Substitutions in a nanobody against an Acidobacteriota cysteine methyltransferase

The target, a cysteine methyltransferase from an Acidobacteriota bacterium: MLLVDELPSPIGPLTLTVRDGRVCLLHFGPRDSYVDRALARWYPGVTAAAGTAPHVREMLDSYFDGNIAALDRIDVEFNGTPFQRRVWDALRSIEAGATTSYAALAHVVGAPRAVRAVGAANGANPVAVIVPCHRVIGSNGSLTGYGGGMDRKKWLLAHEARHSGLFHSVPGSRSSVLDPGSRF

The starting nanobody, numbered sequentially along its chain: QVQLVESGGGLVQAGGSLRLSCAASGRTSSITTNGWFRQAPGKEREFVAAIISVLEETYYADSVKGRFTISRDNAKNTVYLQMNSLKPEDTAVYYCAAIGDGTISIPEKYFQYWGQGTQVTVSS

This is the structural model for those sequences.
């Protein structure tokens, strides 16, 4: 069974698609033609029903409330080339509250001379946030780019930095209370 | 290689103000995070404030929030800590620190470069 769950978040509406309890897509925005084309390609002839994925929602809500390690408890299913899947798997090893470089990621996946290809695979990540492509930045600390937009990348990194344990109980319990989420 | 040099420490009366400076030199282009930490005699070093310029974010310990302000002058490669409404409890050696390996983080374990420290003494 393939579920499509649309939910609010501090970084705007999200659409997630879940197959057998595993997230296969997290898209910024409502269900649109991008989502439908991806599902038709990966799961030909399968109807994607609107529904709620309560475990995934609980973990995402927990993440946005400041439990930044909660994403690790979400199961994922990758639709991509073997190289893409290696890169996406490696992304899940990047600790919340930290970042890595494209060059370091290329080394981890065994392709140290293919930094541009690693960057392209990172940008093709179908499960945004949960598979943390936002944690990959330039070697000099530049944010470079992000498929969900730079404002979302900045927000996610700031959120994870805020909750990485350096200071407890900093102002406001959640960004959505203090940050007008309408910006997205 | 990044070198950090603090200045601006000294003796000040309770209720007074002091501005600390941290000048960075060397390979500063990979600095992502600047921070201030402090250590009072017999205590562990504690976080005071941090700034992540690329994210336009500042962070403060609860004990200094509303009284201290961290800022950065990119043209001078200098980070400041403006300390207002000082209390005797703020007496400590203040260290500036930086993360310079291109990562964005705040936990103290990620700070690689440290200044020599500057003494701040707040008299009652």
């Amino acid at each position: 069974m393939l579920l499509v769950d649309e939910l609010p978040s501090p970084i705007g509406p999200l659409t997630l698609t879940v197959r057998d309890g595993r997230v296969c897509l997290l898209h910024f925005g409502p269900r649109d033609s991008y989502v439908d084309r991806a599902l038709a390609r990966w799961y030909p002839g399968v109807t994607a029903a609107a529904g709620t994925a309560p475990h995934v929602r609980e973990m995402l809500d927990s993440y946005f409330d400041g439990n930044i390690a909660a994403l690790d408890r979400i199961d994922v299913e990758f639709n991509g080339t073997p190289f893409q899947r290696r890169v996406w798997d490696a992304l899940r090893s990047i600790e919340a509250g930290a970042t890595t470089s494209y060059a370091a990621l290329a080394h981890v996946v065994g392709a140290p001379r293919a930094v541009r290809a690693v960057g392209a695979a990172n940008g093709a990540n179908p499960v945004a946030v949960i598979v943390p492509c936002h944690r990959v930045i330039g070697s000099n600390g530049s944010l470079t780019g992000y498929g969900g937009g730079m404002d979302r990348k900045k927000w996610l990194l700031a959120h994870e930095a805020r909750h990485s344990g350096l200071f407890h109980s900093v102002p406001g319990s959640r960004s959505s209370v203090l940050d007008p989420g309408s910006r997205f | 290689q990044v070198q950090l040099v603090e200045s601006g420490g000294g003796l000040v009366q309770a209720g007074g103000s002091l501005r600390l400076s941290c000048a960075a030199s060397g390979r500063t282009s990979s600095i992502t995070t600047n921070g201030w930490f402090r250590q009072a005699p017999g205590k562990e070093r504690e976080f005071v404030a941090a700034i992540i310029s690329v994210l336009e974010e500042t962070y403060y310990a609860d004990s200094v929030k509303g009284r201290f302000t961290i800022s950065r002058d990119n043209a001078k490669n200098t980070v400041y800590l403006q300390m207002n409404s000082l209390k005797p409890e703020d007496t400590a050696v203040y260290y500036c620190a930086a993360i310079g390996d291109g990562t964005i983080s705040i936990p103290e374990k990620y700070f690689q470069y440290w200044g020599q420290g500057t003494q701040v003494t707040v008299s009652s």

All structures and binding effects here are predictions, and experiments might show otherwise.

1. Swapping in I52Q and D101L is predicted to leave the nanobody a much weaker binder. Originally, I52 in CDR2 grazes target A161, and D101 in CDR3 grazes target S139. The mutant cannot be placed reliably, and those faint contacts do not explain the loss.

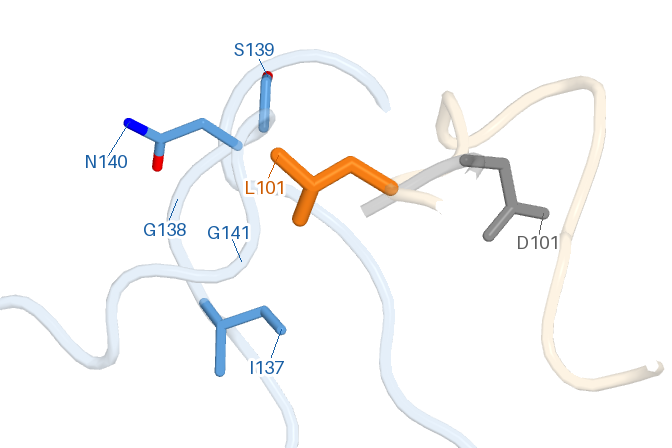
D101L on the earlier pose near target I137 to G141, with the old side chain gray, the new one orange and target residues blue. In every panel, a dashed line is a polar contact in that particular model; the discussion ignores those that don't recur across predictions.

2. If we introduce I106N and P107W in CDR3, we expect far looser binding. I106 lies against target A161 and F167, and P107 against target S164. No dependable pose emerges. Putting an amide on a hydrophobic patch could be costly, as could replacing a compact proline with tryptophan.

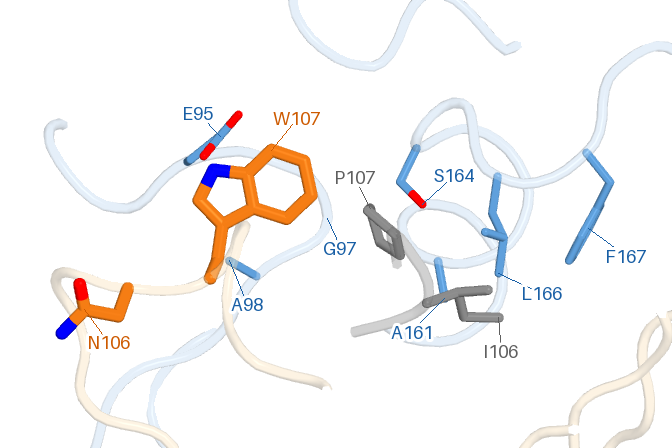
I106N and P107W on the earlier pose, near target A161, S164 and F167.

3. V54I with T103S: a worse binder, by prediction. In CDR2, either side chain at 54 rests on target L143. In CDR3, T103 only brushes target T99 and I137, whereas serine hydrogen-bonds to T99. Binder I104 and S105 also gain contacts, so the contacts do not account for the decline.

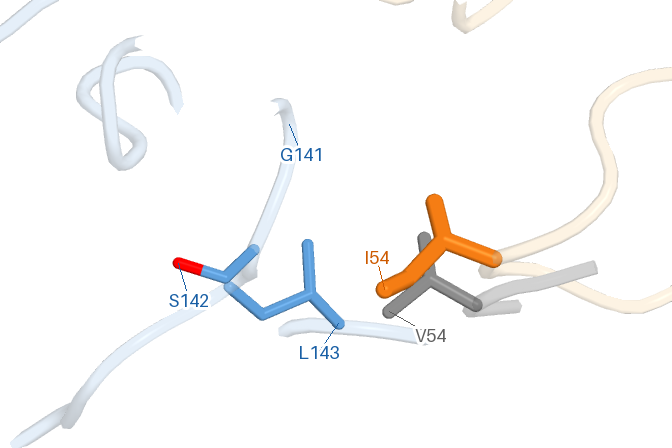
V54I beside target G141, S142 and L143.

4. Swapping in T103V should make a stronger binder, and this mutant becomes the running best. Valine keeps threonine's branched shape without the hydroxyl, and itself only brushes target T99. Its neighbours gain more: binder G102 forms a backbone-to-backbone hydrogen bond with target S139, I104 settles against target T99, and S105 against target A98, although binder L55 leaves target L143. Valine may help by seating CDR3 better.

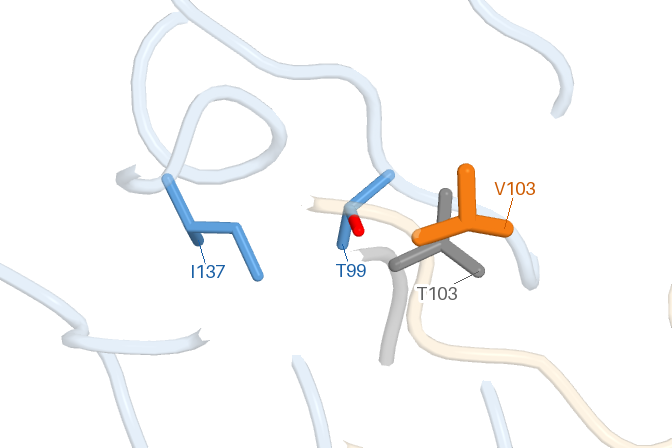
T103V near target T99 and I137.

5. With L55I in CDR2, we expect much looser binding. Leucine lies against the target helix at K154, L157 and A158. Isoleucine keeps all three and adds target L143, but the pose moves, costing binder I104 its backbone pairing with target T99 and binder S105 its contact with target A98. Branching closer to the backbone seems to fit here only at the expense of CDR3.

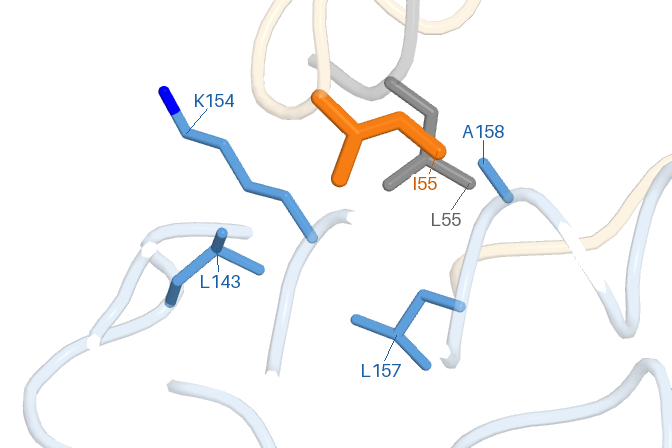
L55I among target L143, K154, L157 and A158.

6. T32V in CDR1: a far worse binder in the prediction. Threonine just reaches target G141, and valine sits more firmly on it. The nanobody shifts, with L55 regaining target L143 and S105 losing target A98. The exchange that helped at 103 may here nudge CDR3 out of place.

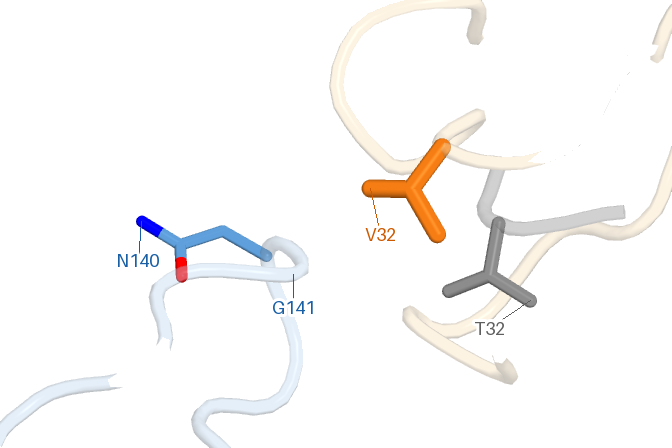
T32V next to target N140 and G141.

7. Swapping in T58R and Y110D is predicted to weaken binding greatly. T58 in CDR2 has no lasting target contact, while Y110 in CDR3 hydrogen-bonds to target E95 and leans on target A98. The mutant has no reliable pose. Aspartate removes the ring and could repel E95, though the arginine may also contribute.

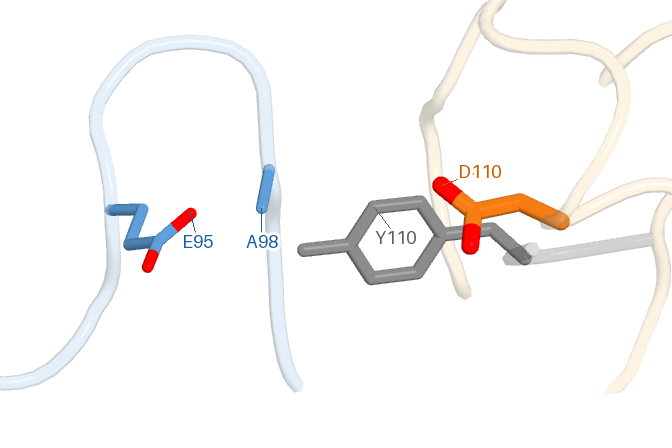
Y110D near target E95 and A98.

8. If we introduce S105N and K109A in CDR3, modelled binding becomes far looser. Asparagine keeps serine's hydrogen bond to the target G97 backbone, but trades target A98 for contacts with G97, A161 and L166. Alanine gives up lysine's salt bridge to target E95. The pose changes, and binder G102 loses its hydrogen bond to target T99. Either the added bulk or the lost charge could be responsible.

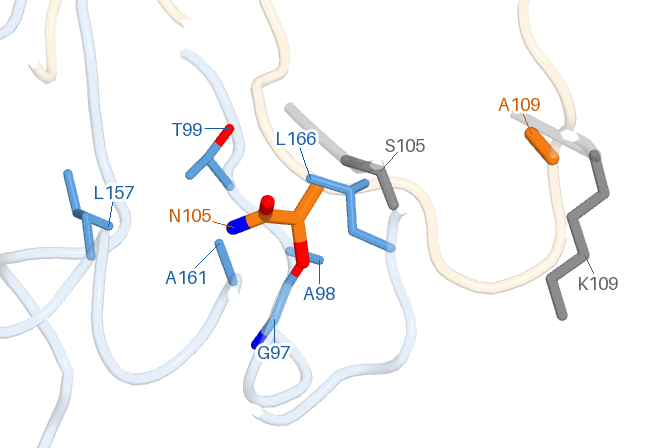
S105N and K109A, with the old binder laid onto the new pose, near target G97, A98, A161 and L166.

9. I104Y: a much worse binder, as computed. This CDR3 isoleucine hydrogen-bonds through its backbone to target T99, while its side chain nestles against target T99 and I137. With tyrosine, no trustworthy pose is found. The ring is probably too large to let the two backbones meet.

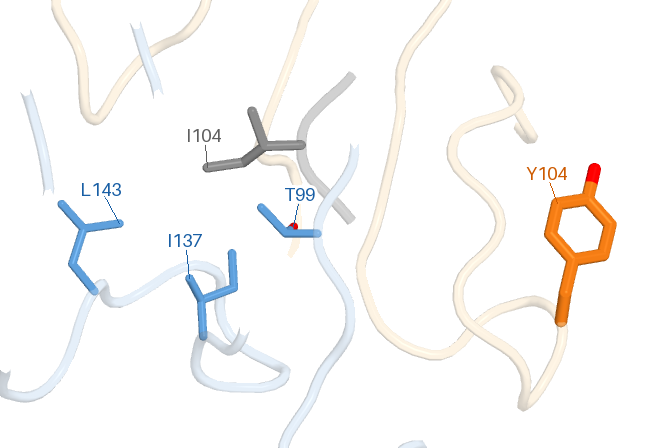
I104Y on the earlier pose, beside target T99, I137 and L143.

10. Swapping in Y59D and S105G should leave a far weaker binder. Y59 in CDR2 covers target A161, R162 and F167, and binder S105 engages target G97 and A98. The mutant's placement is uncertain. Aspartate offers little to cover that surface, and glycine removes a hydroxyl and may loosen CDR3, but the effects cannot be separated.

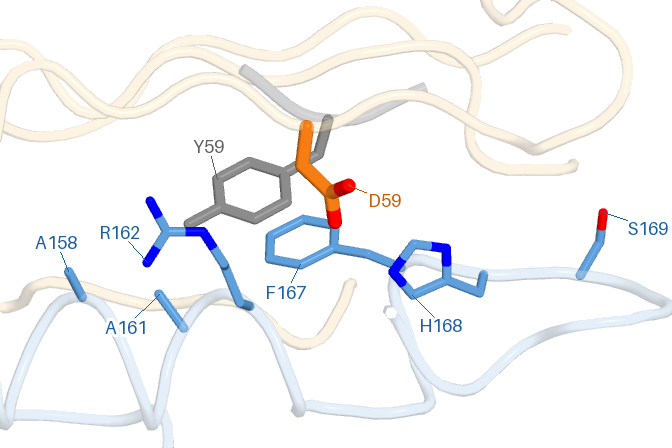
Y59D near target A158, A161, R162 and F167.

11. With S30T and I106E, we expect much looser binding. S30 in CDR1 only skims target S139 and N140, whereas binder I106 sits on target A161 and F167. Again there is no reliable pose. As with asparagine, a polar group on this hydrophobic patch is the likely problem, although neither substitution at 106 is tested alone.

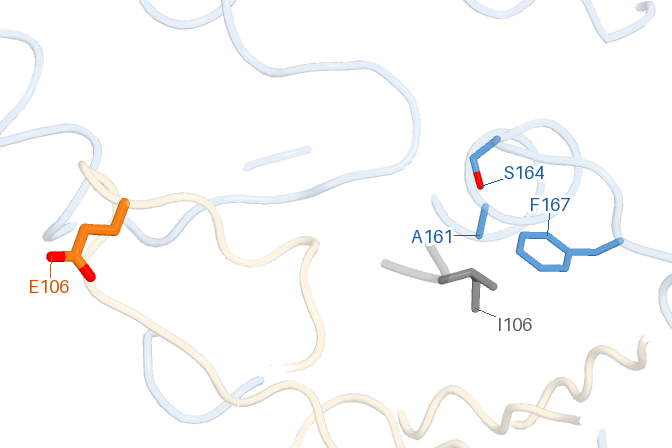
I106E on the earlier pose, near target A161, S164 and F167.

12. T58D with Y110L: a far worse binder, by prediction. Binder position 58 stays clear of the target. Leucine at 110 keeps neither the hydrogen bond to target E95 nor the contact with target A98, and binder S105 also leaves A98 as the pose moves. Hydrophobicity alone apparently cannot replace tyrosine's reach and hydroxyl.

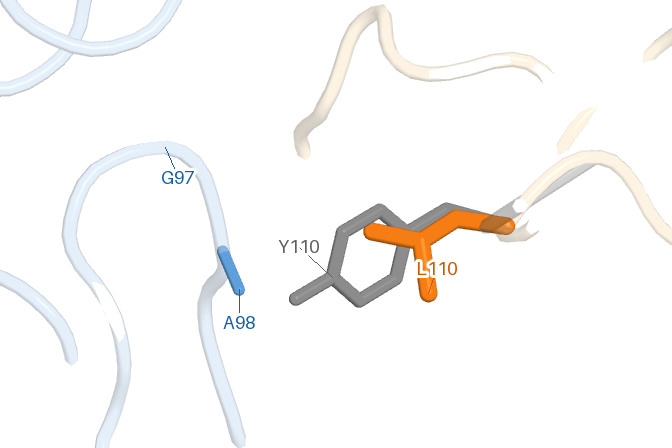
Y110L, with the old binder laid onto the new pose, near target G97 and A98.

13. Swapping in Y59Q and Y110K is expected to make a much weaker binder. Glutamine hydrogen-bonds to the target A161 backbone and keeps target F167, but no longer covers target R162. Lysine at 110 finds no stable partner, despite a charge that might suit target E95. In the altered pose, binder K109 loses E95, and binder G102 and S105 lose target T99 and A98, respectively. Both rings may help hold the orientation.

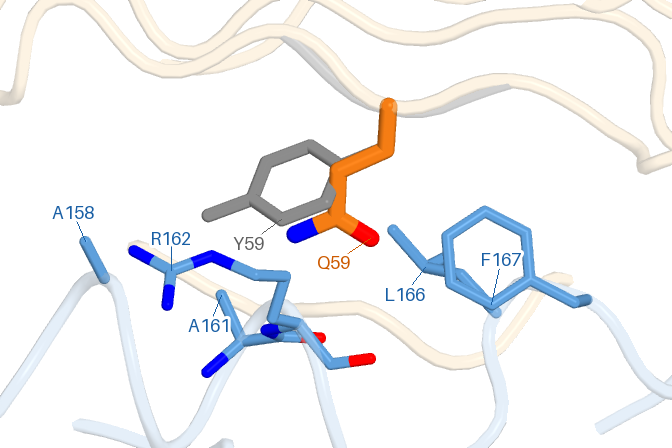
Y59Q, with the old binder laid onto the new pose, near target A161, R162 and F167.

14. If we introduce D101E and P107R, we expect tighter binding, and this mutant becomes the running best. Either acid at binder position 101 only grazes target S101 and S139. P107 by now makes only slight contact with target S164, whereas arginine lies along S164 and E95 and forms a salt bridge with E95. Binder framework residue F47 loses target F167. The new charge pair is the likelier source of the gain, though it is not isolated.

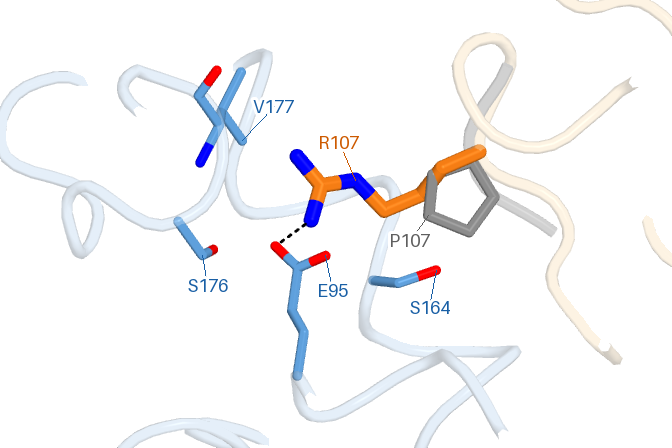
P107R, with the old binder laid onto the new pose, near target E95 and S164.

15. T33V with I106L: a better binder in the prediction, and the new running best. Neither side chain at CDR1 position 33 holds a target contact, and leucine at 106 rests on target A161 as isoleucine does. Position 106 stays hydrophobic, but the contacts do not reveal why the pair helps.

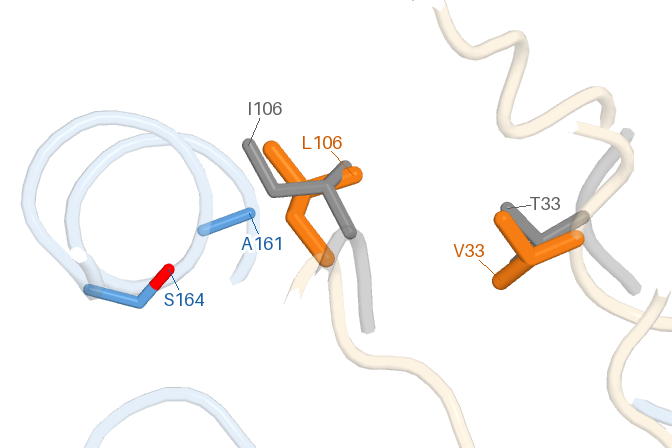
I106L and T33V, with target A161 and S164.

The best design overall carries T33V, D101E, T103V, I106L and P107R. It is predicted to bind far better than the start, with a confidently modelled interface.

Its sequence: QVQLVESGGGLVQAGGSLRLSCAASGRTSSITVNGWFRQAPGKEREFVAAIISVLEETYYADSVKGRFTISRDNAKNTVYLQMNSLKPEDTAVYYCAAIGEGVISLREKYFQYWGQGTQVTVSS

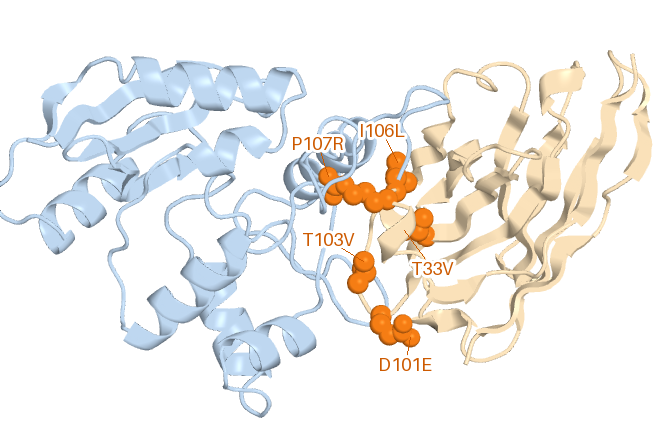
The final complex, with the target pale blue, the binder pale orange and the substituted side chains as orange spheres.

The predictions favor a binder that holds the target's loops with CDR3 and its helix mainly with CDR2. In CDR3, the backbones of G102 and I104 hydrogen-bond to target T99, and G102 also to target S139. They are best accompanied by valine at 103, isoleucine at 104 against target I137, a small hydrogen-bonding serine at 105 for target G97 and A98, and an aliphatic residue at 106 over target A161. Target E95 appears to want positive charges and hydrogen-bond donors, supplied by binder R107, K109 and Y110. In CDR2, V54 covers target L143, leucine at 55 fits target K154, L157 and A158, E57 forms a salt bridge with target R162, and the Y59 ring covers target A161 and R162.

The predictions disfavor a bulky ring at binder position 104, isoleucine at 55 and valine at 32. On the evidence of paired substitutions only, they also disfavor polar residues at 106 and the loss of either tyrosine at 59 or 110. An added contact seems worth little if it pulls CDR3 away from target A98 and T99.